Nanobody design against a Vibrio YfiR family protein

The target, a YfiR family protein from an unclassified Vibrio: MSPGLSYANEREFAVKAGFIFNFARYSEGSWFNPNRSDRYTICSFNPQFVLTASKTLKNQKVKNRPVEVHLVSVKGIPNEICNSFYLTSINDSLIGKVVDNPKLSNTMLIGENKKFIQSGGHINLFITGGKVRFEVDANALASSGIKMSSKVLRLGRVVEGAVNNEKVNPSI

The starting nanobody, numbered sequentially rather than by an antibody scheme: QVQLVESGGGLVQAGGSLRLSCAASGFNIILYSMAWYRQAPGKEREWVAAIGFLGDETKYADSVKGRFTISRDNAKNTVYLQMNSLKPEDTAVYYCYVDTFDKYWGQGTQVTVSA

All structures here are computed, and every change in binding reflects how a prediction rates the interface, not a measurement.

Q: The nanobody's G55, in CDR2, only grazes the target's F19. What does the swap G55Y do?

A: Computed binding goes up. The tyrosine lies against the target's F19, R133, F134 and L155 and hydrogen bonds to the backbone of F134 and L155, although the nanobody's L54 lets go of V152. The ring probably fills a largely hydrophobic space that glycine leaves empty, with the hydroxyl as a polar anchor. This candidate becomes the template, the best design so far, on which further swaps are made.

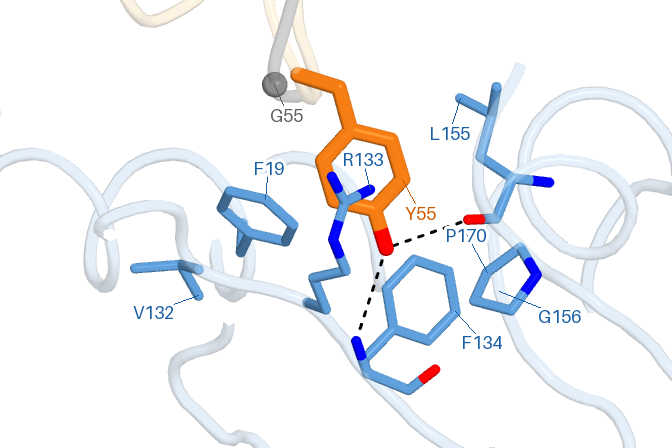
G55Y near the target's F19, R133, F134 and L155, with the old side chain gray, the new one orange and target residues blue. Throughout, dashed lines are the polar contacts of just the one model drawn; the discussion ignores those that don't recur across predictions.

Q: In CDR2, F53 rests on the target's N22, Y26, V152 and L155, while E57 forms a salt bridge with its R154. How do F53M and E57D fare together?

A: The candidate ranks lower, and the template stays. Methionine keeps the target's N22 and Y26 but misses V152 and L155, and the shorter aspartate finds no steady partner. Lost packing and a lost charge pair are both plausible causes, and this candidate cannot separate them.

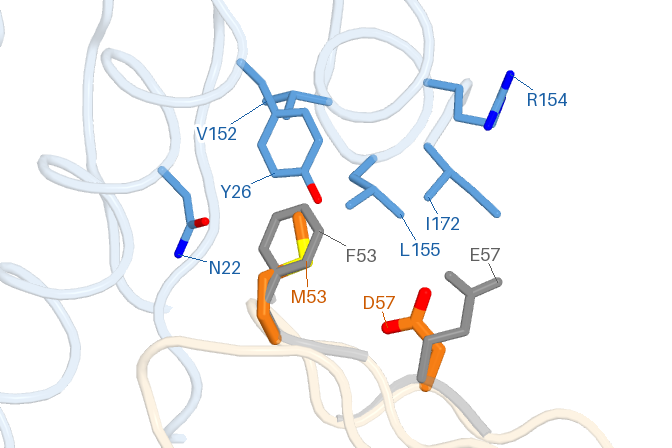
F53M and E57D with the target's N22, Y26, V152, R154 and L155.

Q: Next door, the nanobody's L54 sits against the target's F19 and L155. What comes of L54F?

A: Computed binding goes down, so leucine stays. The ring keeps both partners and adds the target's N22, F23, Y26, F134 and V152, while the nanobody's F53 loses V152 and its D99 gains a backbone hydrogen bond to the target's R25. The neighboring rings may compete for space, but the contacts do not really explain the drop.

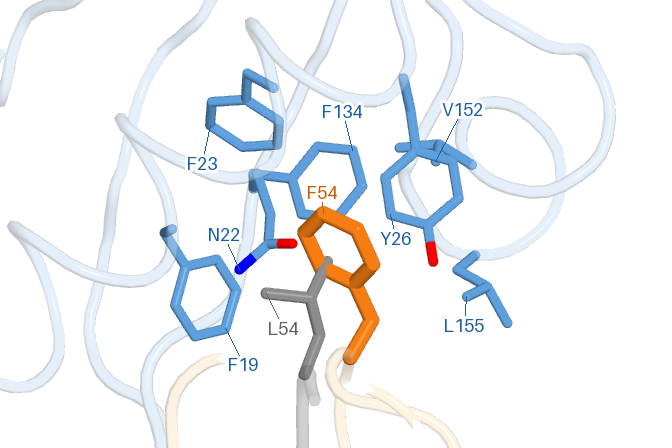
L54F among the target's F19, N22, F23, Y26, F134, V152 and L155.

Q: Y32, in CDR1, lies along the target's F21, R25 and Q60 and hydrogen bonds to Q60. What happens with Y32W?

A: This candidate ranks far lower and is set aside. The prediction cannot place it on the target with confidence, so there are no new contacts to read. Tryptophan is wider and lacks the hydroxyl, which suggests that this spot depends on tyrosine's shape, its hydrogen bond, or both.

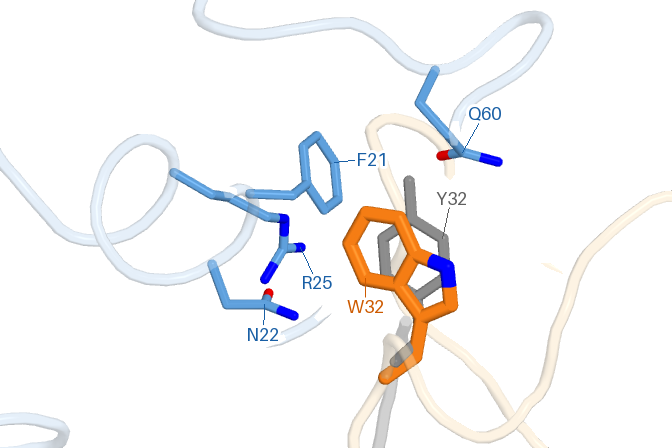
Y32W beside the target's F21, N22, R25 and Q60.

Q: L31, also in CDR1, nestles against the target's F21, L57 and Q60, and its backbone hydrogen bonds to N22. How about L31W?

A: Computed binding falls sharply, with no dependable pose, and the template keeps L31. Leucine probably fits snugly between the helices carrying the target's F21 and L57. A bulky double ring there could push the loop away and take the backbone hydrogen bond with it.

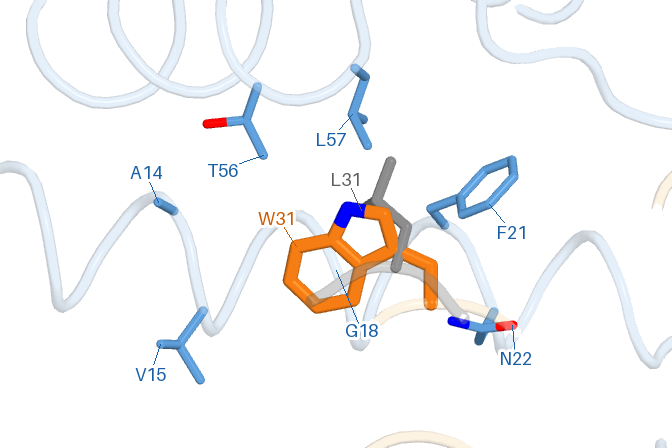
L31W with the target's G18, F21, N22, T56 and L57.

Q: The template's Y55 covers the target's F19, R133, F134 and L155 and bonds to the backbone of the last two. What does Y55R bring?

A: A steep drop in rank, so tyrosine remains. Arginine still touches the target's L155 and bonds to its backbone, but it gives up F19 and F134 and brings a positive charge close to R133. The nanobody's F53 also loses V152. Repulsion and the missing aromatic packing likely both contribute.

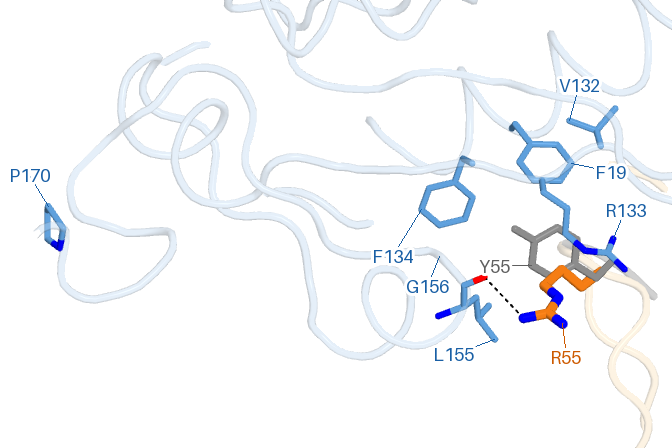
Y55R near the target's F19, R133, F134 and L155.

Q: Back in CDR1, L31 touches the target's F21, L57, Q60 and N22, and Y32 touches its F21, R25 and Q60. What if L31F and Y32R come together?

A: Computed binding goes far down, no reliable pose emerges, and neither swap is kept. Phenylalanine may crowd the leucine's site, and arginine may be repelled by the target's R25. Neither can be blamed alone, but alongside the tryptophan swaps the result suggests a closely fitted stretch of loop.

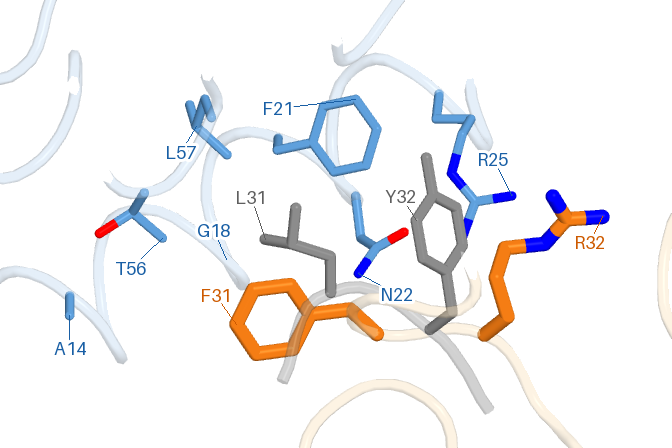
L31F and Y32R with the target's F21, N22, R25, T56 and L57.

Q: I30, in CDR1, leans on the target's V15, and Y55 occupies its site by F19, R133, F134 and L155. Where do I30S and Y55D leave the design?

A: Far lower in rank, with the template unchanged. Serine makes no lasting contact, and aspartate merely brushes the target's K131 and L155. Both swaps trade a large packing surface for a small polar group. Aspartate might seem a match for the target's R133, but no salt bridge forms.

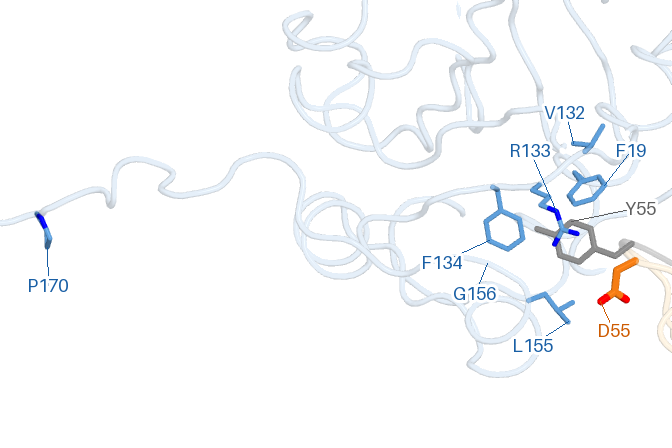
Y55D with the target's F19, V132, R133, F134 and L155.

Q: Over in CDR3, F101 rests against the target's K61. What is the effect of F101I?

A: Computed binding stays about level, and the template keeps phenylalanine. Isoleucine leans on the same lysine. Either side chain can presumably lie along its hydrocarbon stem, so the aromatic ring seems to offer nothing special here.

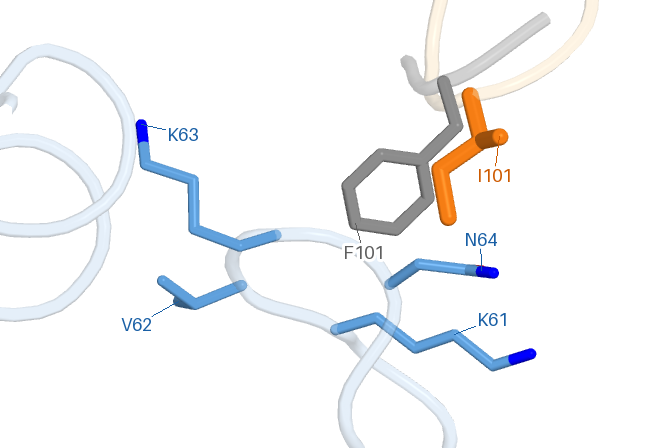
F101I beside the target's K61, V62, K63 and N64.

Q: With the nanobody's I30 on the target's V15 and its F101 on K61, how does the pair I30F and F101D do?

A: It ranks higher, and both swaps enter the template. F30 settles on the target's A14 and T56, and D101 forms a salt bridge with its R25. The nanobody's N28 and D99 pick up hydrogen bonds to the target's T56 and R25, respectively, while Y55 leaves R133 and F134 and bonds to the backbone of V132. An acid plausibly suits this basic patch, and a ring the helix surface, but the credit cannot be divided.

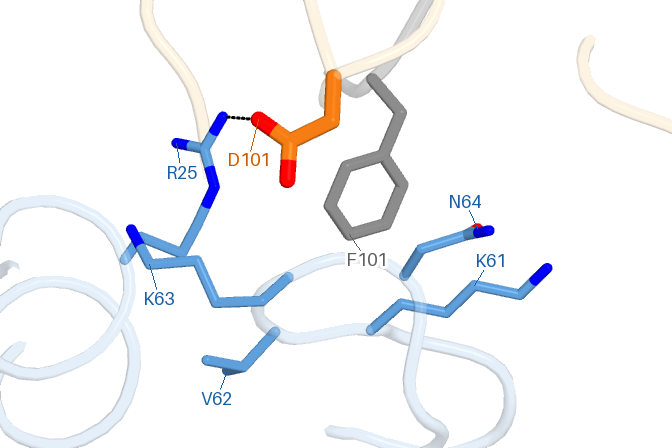
F101D with the target's R25, K61, V62, K63 and N64.

Q: T100, in CDR3, makes only glancing contact with the target's R25. What follows from T100Y?

A: Down goes computed binding, and threonine stays. The tyrosine only skims the target's R25, N59 and Q60, and the nanobody's D101 loses its salt bridge with R25. The larger side chain appears to disturb its neighbor without finding a seat of its own.

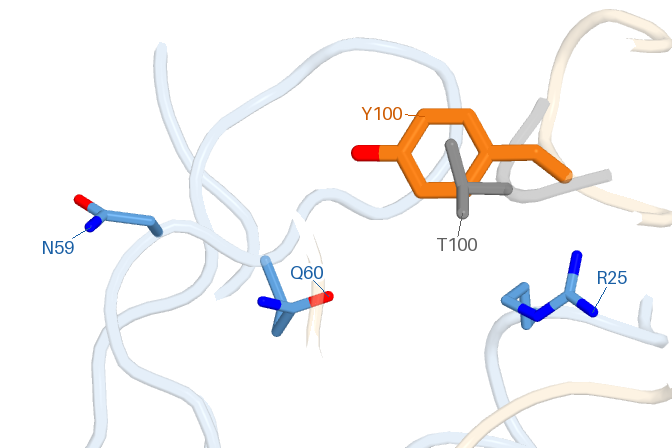
T100Y near the target's R25, N59 and Q60.

Q: Y55 now lies on the target's F19 and L155 and bonds to the backbone of V132, while D99 in CDR3 uses its own backbone to bond to R25. What do Y55D and D99W do?

A: The candidate ranks far lower and is dropped. W99 keeps the backbone bond and adds packing on the target's Y26, but D101 loses its salt bridge, and D55 again hardly reaches the target's K131 and L155. Every candidate that gives up Y55 has fallen steeply, so that swap is the likelier cause, though D99W is untested alone.

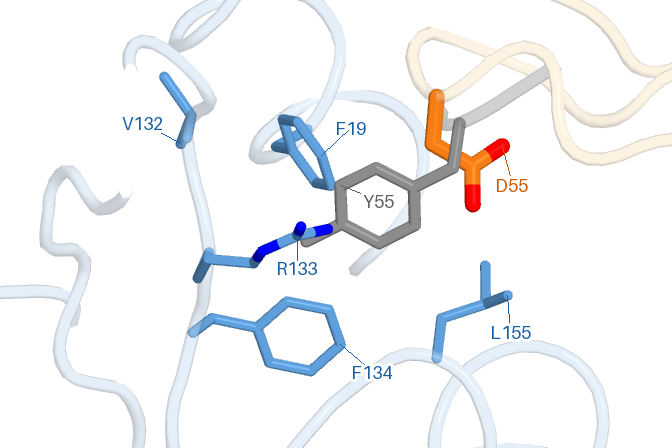
Y55D beside the target's F19, V132, R133, F134 and L155.

Q: The nanobody's L54 still touches the target's F19 and L155. How does L54V compare?

A: The rank hardly moves, and the template stands. Valine sits on the target's V15, G18 and F19, and the loop rearranges around it: F53 trades the target's V152 for F19, and Y55 trades L155 for V15 and K131. The gains and losses may roughly cancel, as this hydrophobic surface seems to accept more than one arrangement.

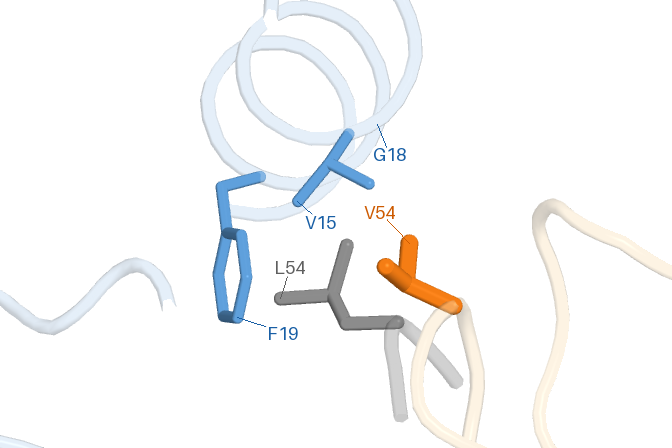
L54V with the target's V15, G18 and F19, the old binder laid onto the new pose.

Q: K59, in the nanobody's CDR2, holds its positive charge close to the target's R154. What does K59N change?

A: Computed binding is essentially the same, so lysine stays. Asparagine removes the like-charge pairing but makes no stable contact itself. The repulsion is probably mild, perhaps softened by water or by the nanobody's nearby E57.

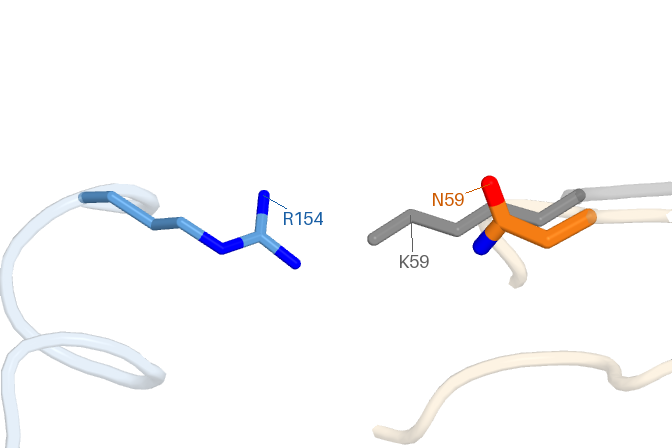
K59N and the target's R154.

Q: In the template carrying F30 and D101, L54 lies against the target's F19 and L155. What does L54F do in this setting?

A: Computed binding goes up, and the candidate becomes the template. F54 spreads over the target's F19, N22, F23, Y26, V152 and L155, while the nanobody's F53 leaves Y26 and V152 for G18 and F19. That shift may let the two rings share the surface. The same swap ranked lower earlier with very similar contacts of its own, so its value evidently depends on the rest of the design.

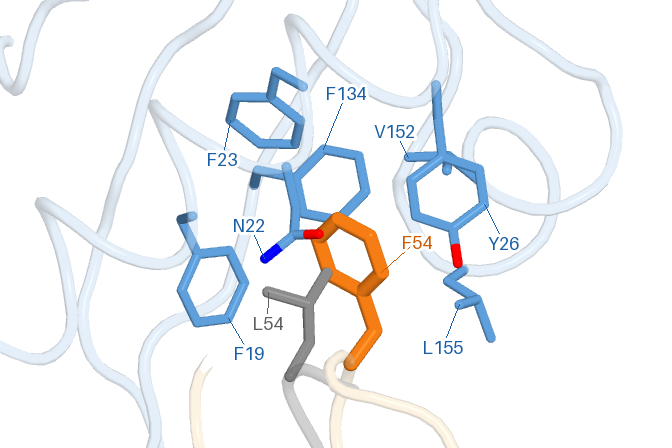
L54F with the target's F19, N22, F23, Y26, F134, V152 and L155.

This is the best design overall. It carries I30F, L54F, G55Y and F101D, ranks far higher than the start, and has a confidently predicted interface.

Its sequence: QVQLVESGGGLVQAGGSLRLSCAASGFNIFLYSMAWYRQAPGKEREWVAAIGFFYDETKYADSVKGRFTISRDNAKNTVYLQMNSLKPEDTAVYYCYVDTDDKYWGQGTQVTVSA

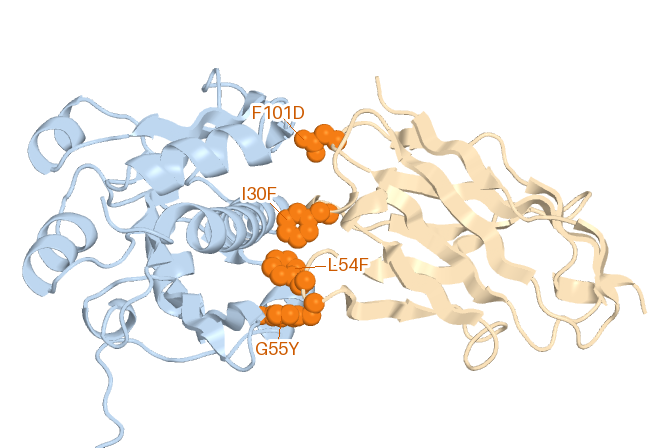
The whole final complex, with the target pale blue, the nanobody pale orange and the side chains that differ from the start as orange spheres.

The predictions favor a binder that grips the target's helix around F19, F21 and N22 with both CDR1 and CDR2. In CDR1, they favor leucine at 31 against the target's F21 and L57, and tyrosine at 32 bonding to Q60. In CDR2, they favor tyrosine at 55, which combines packing on the target's F19 with a hydrogen bond to its backbone. Positions 53 and 54 suit hydrophobic side chains, with phenylalanine at 54 preferred only once F30 and D101 are present.

At the edges, the favored design has E57 paired with the target's R154, a ring at 30 and an acid at 101, though none is tested alone. D101 ends up bonding to the backbone of the target's K63 and N64, so its salt bridge with R25 appears dispensable. The predictions argue against tryptophan at 31 or 32, a charged side chain at 55 and tyrosine at 100, and against assuming that more contacts always mean a better design.